# Mutating an antibody Fv against an HxlR family regulator

The target is a bacterial transcriptional regulator of the HxlR family.

Target sequence: MPTKEVCCPVEVTLKIIGGRWKVLIIHHLLNGTMRFNELQRSLTGITHRTLSRQLREMEMHQLIVRNNFNEIPPRVEYSLSPLGHSLKTILLSMDEWGRKYSAVAK

Starting Fv, numbered sequentially along each chain: VH: QVQLVQSGAEVKKPGASVKVSCKASGYTFTDYYMHWVRQAPGQGLEWMGYILTEIGLTKYNEKFKGKATMTSDTSASTAYMELSSLRSDDTAVYYCARQGKEILSFQYWGQGTTVTVSS VL: DIVMTQSPSTLSASVGDRVTITCKASQSIDDDLAWYQQKPGKAPKLLISDANKLESGVPSRFSGSGSGTEFTLTISSLQPDDFATYFCQQTEEVQITFGQGTKLEIK

Predicted starting complex, target first:
Amino acid sequence: MPTKEVCCPVEVTLKIIGGRWKVLIIHHLLNGTMRFNELQRSLTGITHRTLSRQLREMEMHQLIVRNNFNEIPPRVEYSLSPLGHSLKTILLSMDEWGRKYSAVAK
Amino acid sequence: QVQLVQSGAEVKKPGASVKVSCKASGYTFTDYYMHWVRQAPGQGLEWMGYILTEIGLTKYNEKFKGKATMTSDTSASTAYMELSSLRSDDTAVYYCARQGKEILSFQYWGQGTTVTVSS
Amino acid sequence: DIVMTQSPSTLSASVGDRVTITCKASQSIDDDLAWYQQKPGKAPKLLISDANKLESGVPSRFSGSGSGTEFTLTISSLQPDDFATYFCQQTEEVQITFGQGTKLEIK
Repeated sequence: MPTKEVCCPVEVTLKIIGGRWKVLIIHHLLNGTMRFNELQRSLTGITHRTLSRQLREMEMHQLIVRNNFNEIPPRVEYSLSPLGHSLKTILLSMDEWGRKYSAVAK
Repeated sequence: QVQLVQSGAEVKKPGASVKVSCKASGYTFTDYYMHWVRQAPGQGLEWMGYILTEIGLTKYNEKFKGKATMTSDTSASTAYMELSSLRSDDTAVYYCARQGKEILSFQYWGQGTTVTVSS
Repeated sequence: DIVMTQSPSTLSASVGDRVTITCKASQSIDDDLAWYQQKPGKAPKLLISDANKLESGVPSRFSGSGSGTEFTLTISSLQPDDFATYFCQQTEEVQITFGQGTKLEIK
């Protein structure tokens, strides 16, 4: 008998993409490949170290692909993996709900 | 106290398989990645791959794809690594190691399992 | 893959010496580097993370420095317990790689 039972698959999703930054990163990457600094500029208030750690965890979850072109100056790009892309419908639904909620709350 | 306790030494003939276990205690097993690292006699450390213990998602060092299979049993808080089609150059000490939540360094290691492949 | 190259491969020193071990990365890894100590028959022990952050319980005579492609581990006053093999590890990429090791021997 498992010591921790996952009764709702949504809990697995939350463990993988939960927190403020991961969902926002995926949302931006739905629009295409981005460099580290482009992502950082699009995520108001995120530090370099926080973004680096978020991206590394997402790569370990196999949600994103990191491409290091070994150029001078350095060129490192991030894009969604097929698994990351499979979250598209979920992210679009969250975005739509958020827009509707923002309109009501005003 | 975090502990990783591995199964005992194994002596195998070429062509056999071996399954090494790593039983975790002192923390929530499903909250962390488990890694496997090998060390051939007199050699350095080689990273073999990791498993995300809750869902079984794995990533292998390309060198060990087809050789190693990583699994986990969340009800037993135990990670496993199976080596197939053993050859003499698979003789090594195999470690499990737990990654930190936000960094790719390993604070906790199993004691190691020596696998010897000889005819 | 990021290749990590340590020097020297073997270092002979006496108790009380100041020793320095170098680790070079084949590409910039910022400060994403860890150092390990391994004694014969034992698992590696994490000493330093993020290039210069000493792990809890590690003696203050150990220190790390560097960024980018070149890193050093320094033991300011060598103790008998410090004769071991030392490994660096890059923590920049998920494809984890270690340096080949530096064996620190008693002179």

All structures and changes in binding described here are computed predictions, and none has been checked by experiment.

## Step 1: heavy-chain p.Glu102Gln + p.Ile103Leu, light-chain p.Thr91Trp + p.Glu93Ser

The variant scores level with its parent, the starting Fv, which is retained. In CDR-H3, Leu103 settles against target Arg53, Arg56, Glu57 and Met60, but Gln102 gives up the salt bridge to Arg53. The light chain loses a backbone hydrogen bond to target Arg56 and salt bridges to Arg49, Arg56 and Arg66. Added packing seems to offset the lost polar contacts.

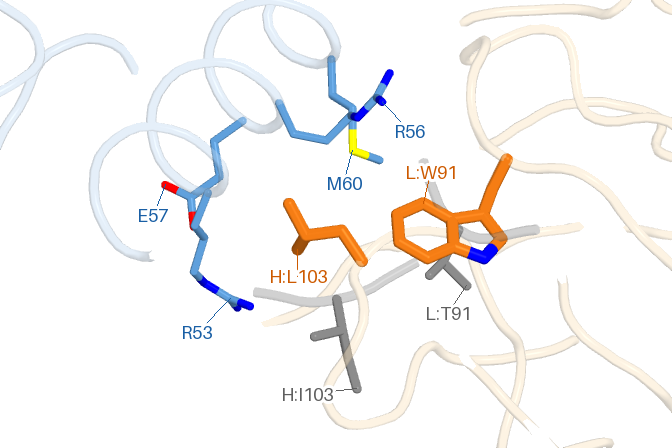
Heavy-chain p.Ile103Leu and light-chain p.Thr91Trp, with old side chains gray, new ones orange, and target Arg53, Arg56, Glu57 and Met60 blue. Each close-up shows one of several predicted models, with close polar atoms joined by dashes; only those that persist from model to model count as bonds in the text.

## Step 2: heavy-chain p.Tyr50Val, light-chain p.Glu93Asp

This pair is predicted to weaken binding and is dropped. Val50 in CDR-H2 still lies against target Met60 but lacks the hydroxyl to bond with its backbone. In CDR-L3, the shorter Asp93 keeps the salt bridge to target Arg66 while sitting near the like charge of target Glu59. Either effect could be responsible.

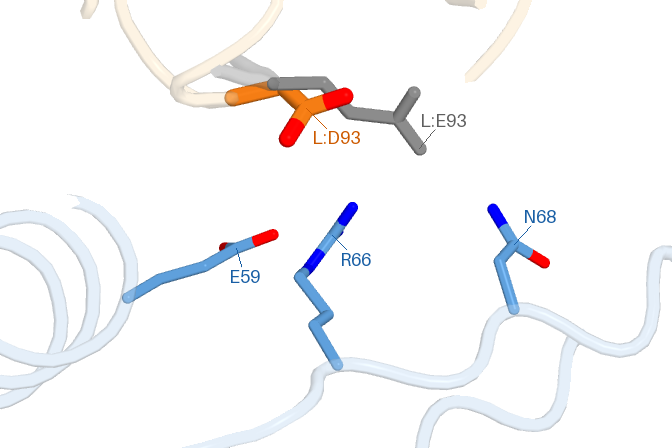
Light-chain p.Glu93Asp beside target Glu59, Arg66 and Asn68.

## Step 3: heavy-chain p.Leu57Lys, light-chain p.Asp30Ala

The modelled interaction gets weaker, so the parent stays. Leu57 in CDR-H2 rests against target His61 and Gln62, whereas lysine only grazes Gln62, suggesting that a flexible, charged chain covers this patch poorly. Ala30 in CDR-L1 loses a faint contact with target His48, and heavy-chain Glu102 loses its salt bridge to target Arg53.

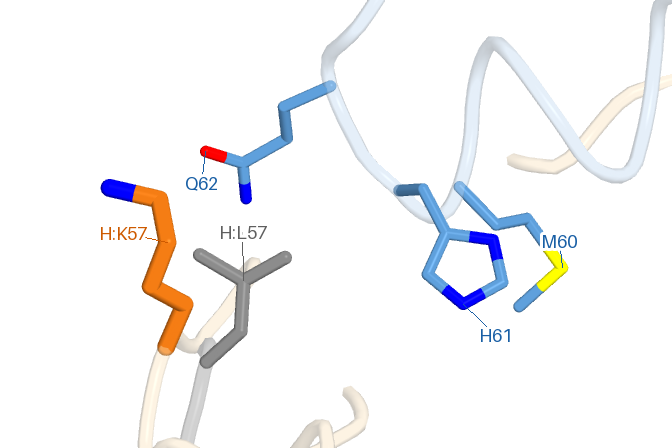
Heavy-chain p.Leu57Lys with target Met60, His61 and Gln62.

## Step 4: heavy-chain p.Thr30Gln + p.Tyr50Leu + p.Lys59His, light-chain p.Val94His

The variant scores far below the parent and is discarded. It cannot be placed reliably on the target, so only the old contacts offer clues. Heavy-chain Tyr50 and light-chain Val94 both press on target Met60 in the parent, and disturbing them plausibly matters more than replacing heavy-chain Thr30 and Lys59, which make little or no contact.

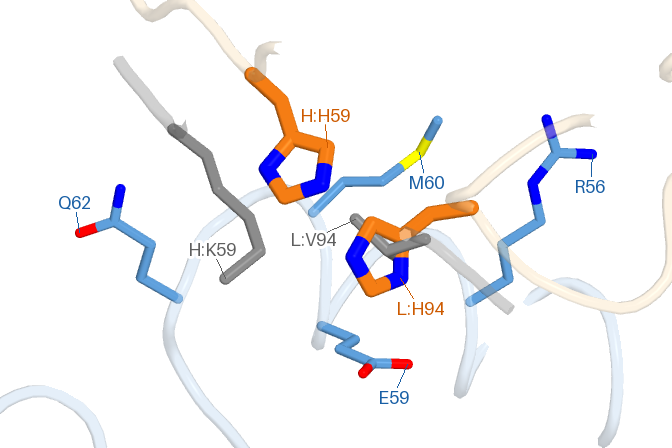
Light-chain p.Val94His and heavy-chain p.Lys59His with target Arg56, Glu59, Met60 and Gln62.

## Step 5: light-chain p.Asp31Met + p.Thr91Asn

Predicted binding is essentially unchanged, and the parent is kept. Met31 in CDR-L1 cannot form the salt bridge to target Arg49, but neighboring Asp32 takes it over. Asn91 in CDR-L3 preserves the hydrogen bond to target Arg56, which is made through the binder's backbone.

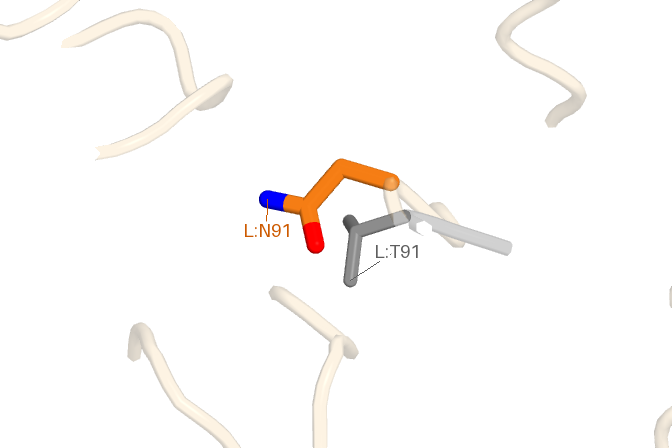
Light-chain p.Thr91Asn, with no target residue near enough to show.

## Step 6: heavy-chain p.Asp31Glu + p.His35Tyr + p.Gln99Phe, light-chain p.Asp31Ser

These mutations are computed to be strongly unfavorable and are dropped. No dependable model of the complex emerges. In the parent, Gln99 of CDR-H3 lies against target Met60 and His35 of CDR-H1 just reaches it, so larger aromatic rings may crowd this spot. Light-chain Ser31 also lacks the charge that pairs with target Arg49.

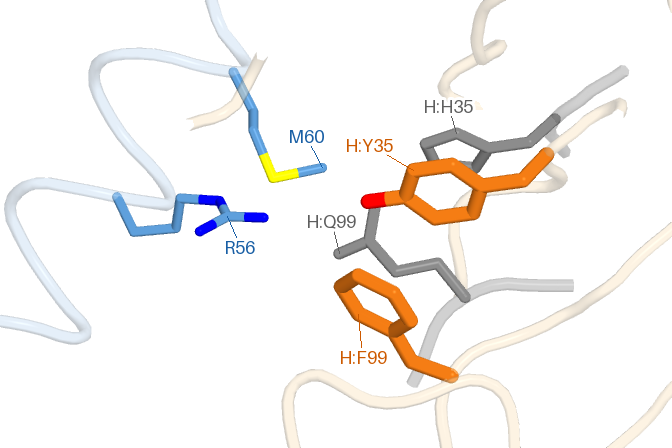
Heavy-chain p.His35Tyr + p.Gln99Phe near target Arg56 and Met60.

## Step 7: heavy-chain p.Gln99Val, light-chain p.Thr91Glu + p.Glu93Asp

Binding is predicted to weaken greatly, leaving the parent in place. The mutations alter residues that meet target Met60, Arg56 and Arg66, respectively. Extra negative charge in CDR-L3 might repel target Glu59, but the variant's placement is too uncertain for contacts to explain the result.

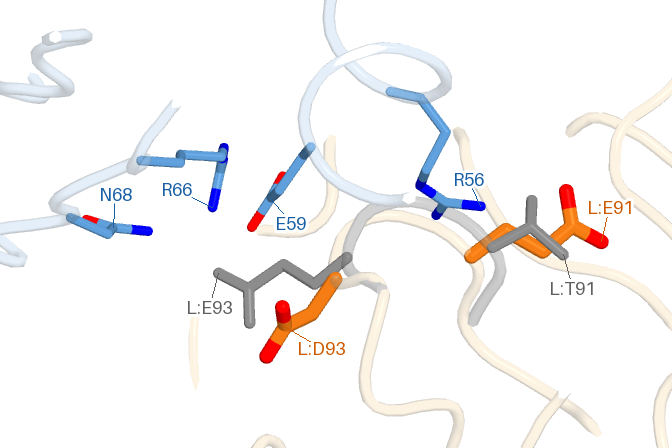
Light-chain p.Thr91Glu + p.Glu93Asp with target Arg56, Glu59, Arg66 and Asn68.

## Step 8: heavy-chain p.Gly100Ile, light-chain p.Val94Ile

The modelled interaction gets stronger, and this variant becomes the parent. Ile94 in CDR-L3 meets target Glu59 and Met60 as valine does, and its extra carbon may fill the space better. Position 100 in CDR-H3 has no lasting target contact before or after, though replacing glycine could stiffen the loop. The two contributions cannot be separated.

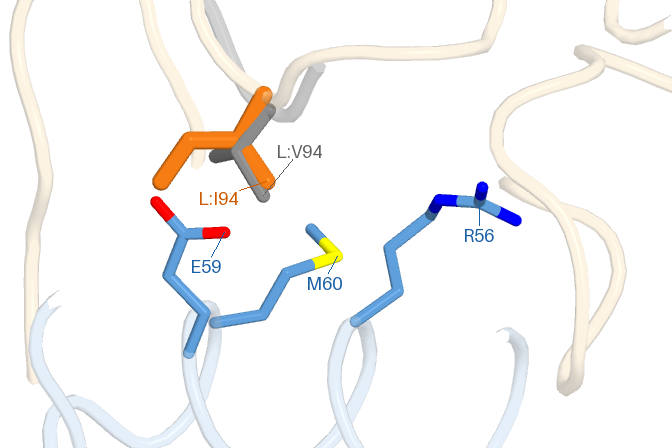
Light-chain p.Val94Ile against target Arg56, Glu59 and Met60.

## Step 9: heavy-chain p.Asp31Glu + p.Leu104Val, light-chain p.Gln27Ser + p.Asp32Leu

This set scores below the parent and is not kept. Salt bridges vanish between heavy-chain position 31 and target Lys15, light-chain position 32 and target Arg56, and light-chain Glu93 and target Arg66. Val104 in CDR-H3 keeps leucine's partners, while Ser27 in CDR-L1 loses faint contacts with target Asn68 and Asn70. The likely cost is giving up charge pairs without gaining packing.

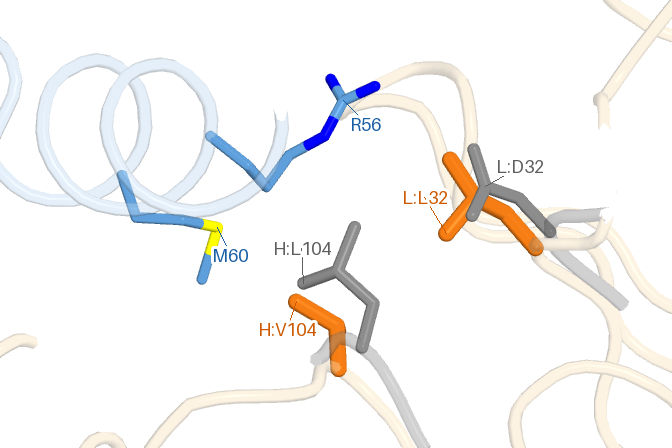
Heavy-chain p.Leu104Val and light-chain p.Asp32Leu near target Arg56 and Met60.

## Step 10: heavy-chain p.Leu52Val + p.Glu54Leu + p.Glu102Gly, light-chain p.Glu92Tyr

The combination is predicted to strengthen binding and is carried forward. In CDR-H2, Leu54 gives up the salt bridge to target Lys15 but lies along Lys15 and Ile16. Heavy-chain Ile55 also reaches Ile16, while Val52 draws back from target His61. Tyr92 in CDR-L3 replaces a salt bridge to target Arg66 with packing and a backbone hydrogen bond. Gly102 in CDR-H3 merely skims the target helix around Arg53.

Further salt bridges to target Arg49, Arg53 and Arg56 disappear, which suggests that closer nonpolar fit can outweigh charge pairing here.

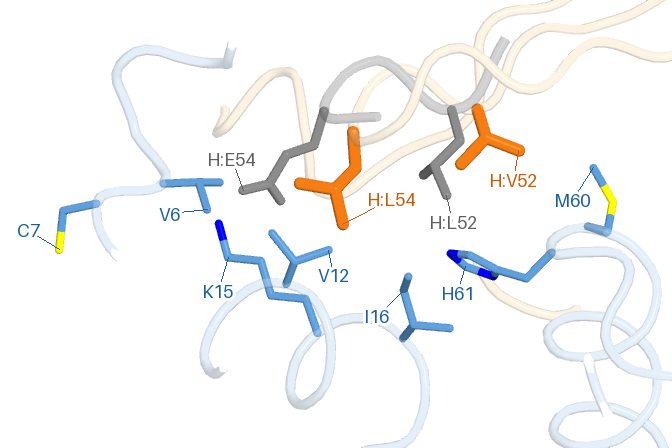
Heavy-chain p.Leu52Val + p.Glu54Leu with target Val12, Lys15, Ile16, Met60 and His61.

## Step 11: heavy-chain p.Leu54Lys + p.Leu57Ile + p.Lys101Val + p.Gly102Ala

The computed effect is strongly unfavorable, and the parent stands. Without a trustworthy structure, explanations are tentative. Lys54 in CDR-H2 would bring a positive charge beside target Lys15, and Ala102 would add a methyl group where CDR-H3 passes the target helix. The effects of heavy-chain Ile57 and Val101 are unresolved.

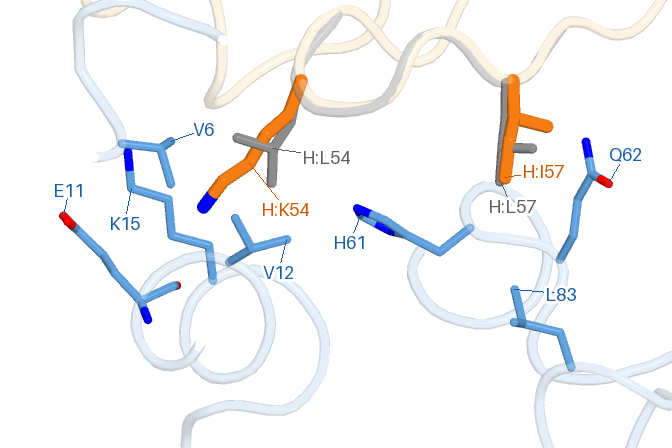
Heavy-chain p.Leu54Lys + p.Leu57Ile, overlaid on the parent's pose, with target Val6, Val12, Lys15, His61 and Gln62.

## Step 12: heavy-chain p.Tyr33Met + p.Tyr50Trp

The modelled interaction gets much weaker, so neither mutation is kept. Both new side chains still touch target Met60, but the tyrosines' hydrogen bonds are gone: from Tyr33 in CDR-H1 to target His61 and the Glu57 backbone, and from Tyr50 in CDR-H2 to the Met60 backbone. Light-chain Ile94 also loses its packing against Met60, perhaps displaced by the bulky tryptophan.

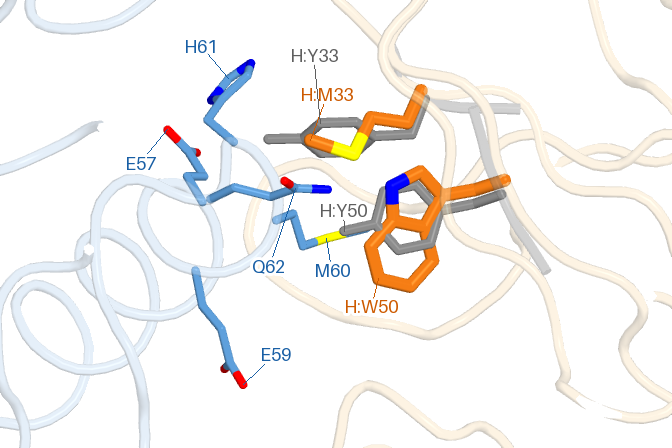
Heavy-chain p.Tyr33Met + p.Tyr50Trp around target Glu57, Met60 and His61.

## Step 13: heavy-chain p.Tyr33Ala + p.Leu57Ile, light-chain p.Lys53Glu

This variant scores above the parent and replaces it. The charge reversal in CDR-L2 gives Glu53 a salt bridge to target Arg49, a plausible source of the gain. Heavy-chain Ile57 stays against target Gln62, and heavy-chain Lys101 now packs against target Glu57.

Heavy-chain Ala33 forfeits the tyrosine's hydrogen bonds and most of its packing. Since these are dispensable here, the loss in step 12 may owe more to position 50.

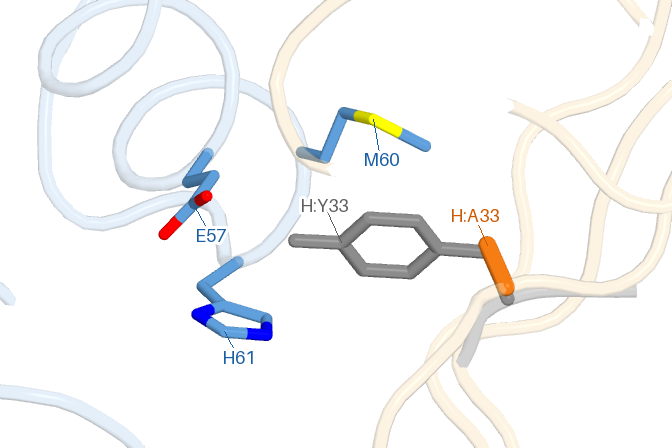
Heavy-chain p.Tyr33Ala beside target Glu57, Met60 and His61.

## Step 14: heavy-chain p.Gln99Ala + p.Ile103Thr, light-chain p.Glu55Gln + p.Ile96Thr

The set is computed to be favorable and passes into the parent. In CDR-H3, Thr103 keeps the contact with target Arg53, while Ala99 and Leu104 no longer pack against target Met60. Light-chain Asp50 regains its salt bridge to Arg53, possibly helped by the smaller, polar threonine. Light-chain Gln55 and Thr96 make no persistent contact, so the interface explains this gain only in part.

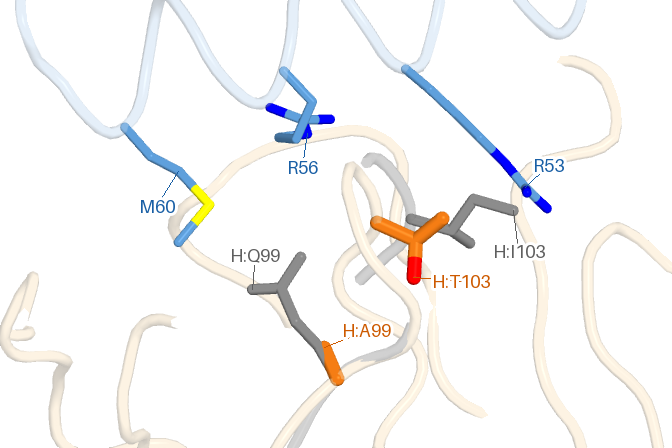
Heavy-chain p.Gln99Ala + p.Ile103Thr with target Arg53, Arg56 and Met60.

## Step 15: heavy-chain p.Asp31Asn + p.Thr103Ser, light-chain p.Ile94Tyr

Predicted binding falls sharply, and the variant is set aside. Neutral Asn31 in CDR-H1 loses the salt bridge to target Lys15, and Ser103 in CDR-H3 loses the packing against target Arg53. Tyr94 in CDR-L3 keeps isoleucine's partners and adds a hydrogen bond to the target Arg56 backbone. Either the losses outweigh that bond or the ring fits poorly.

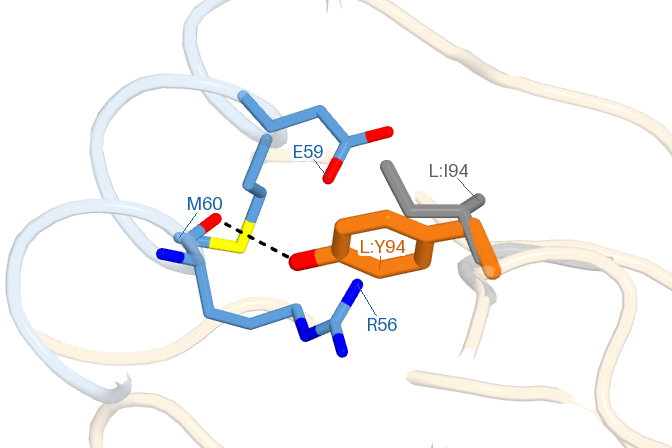
Light-chain p.Ile94Tyr against target Arg56, Glu59 and Met60.

## Step 16: heavy-chain p.Lys101Leu + p.Gly102Asp + p.Leu104Asp

This CDR-H3 variant scores far below the parent, which is retained. The aspartates form salt bridges to target Arg49 and Arg56. However, loop positions 101 and 103 lose their packing against target Glu57 and Arg53, and light-chain Asp50 loses its bridge to Arg53. The new acids may reshape the loop and compete with existing partners.

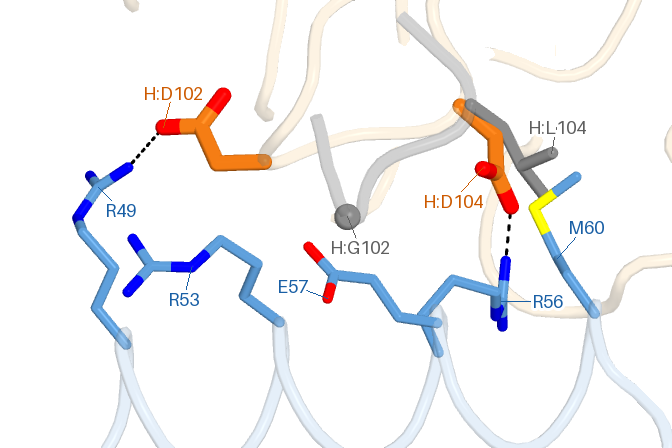
Heavy-chain p.Gly102Asp + p.Leu104Asp with target Arg49, Arg53, Arg56 and Glu57.

## Step 17: heavy-chain p.Leu54Glu + p.Ile57Leu + p.Ile100Leu + p.Gly102Asp

These mutations are predicted to weaken binding greatly and are dropped. In CDR-H2, Glu54 bridges to target Lys15 but abandons the nonpolar Val6 and Ile16, while Leu57 adds contact with target His61. In CDR-H3, Leu100 stays clear of the target and Asp102 bridges to target Arg53, but Lys101, Thr103 and Leu104 all lose their packing. New charge pairs again seem a poor exchange for fit.

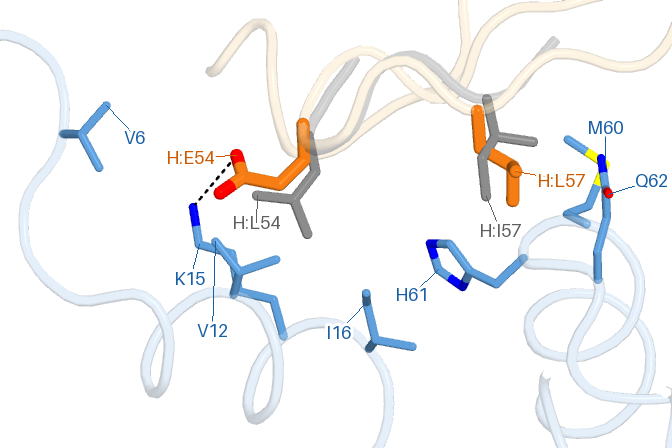
Heavy-chain p.Leu54Glu + p.Ile57Leu with target Val6, Lys15, Ile16, His61 and Gln62.

## The resulting Fv

The best design is the variant from step 14, which accumulates the mutations of steps 8, 10, 13 and 14. It scores far above the starting Fv, and its interface is predicted with confidence.

Final sequence: VH: QVQLVQSGAEVKKPGASVKVSCKASGYTFTDYAMHWVRQAPGQGLEWMGYIVTLIGITKYNEKFKGKATMTSDTSASTAYMELSSLRSDDTAVYYCARAIKGTLSFQYWGQGTTVTVSS VL: DIVMTQSPSTLSASVGDRVTITCKASQSIDDDLAWYQQKPGKAPKLLISDANELQSGVPSRFSGSGSGTEFTLTISSLQPDDFATYFCQQTYEIQTTFGQGTKLEIK

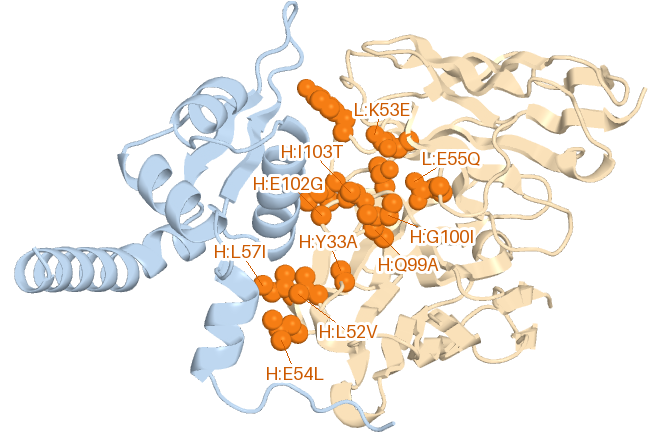
The whole complex, with the target pale blue, the Fv pale orange and side chains that differ from the start as orange spheres.

## What this target wants from a binder

Because every step combines mutations, preferences at single positions are inferences. Around target Met60, the predictions favor heavy-chain Tyr50, with its hydrogen bond to the target backbone, and an aliphatic residue such as isoleucine at light-chain 94. Alanine is accommodated at heavy-chain 33 and 99. Nonpolar CDR-H2 residues suit the adjoining surface: Leu54 and Ile55 cover the patch around target Ile16, and Ile57 meets target Gln62.

Along the target's arginine-rich helix, the models favor a CDR-H3 with Lys101, Gly102, Thr103 and Leu104, supported by backbone hydrogen bonds from light-chain Thr91 and Tyr92 to target Arg56. Tyr92 also packs against target Arg66. Acids are favored at light-chain 50 and 53, facing target Arg53 and Arg49, and aspartate at heavy-chain 31, facing target Lys15.

The predictions argue against replacing heavy-chain Tyr50, putting charge at heavy-chain 54 or 57, placing aspartate at heavy-chain 102 or 104 or light-chain 93, and introducing aromatic rings at heavy-chain 99 or light-chain 94. They also disfavor adding a salt bridge at the expense of existing packing.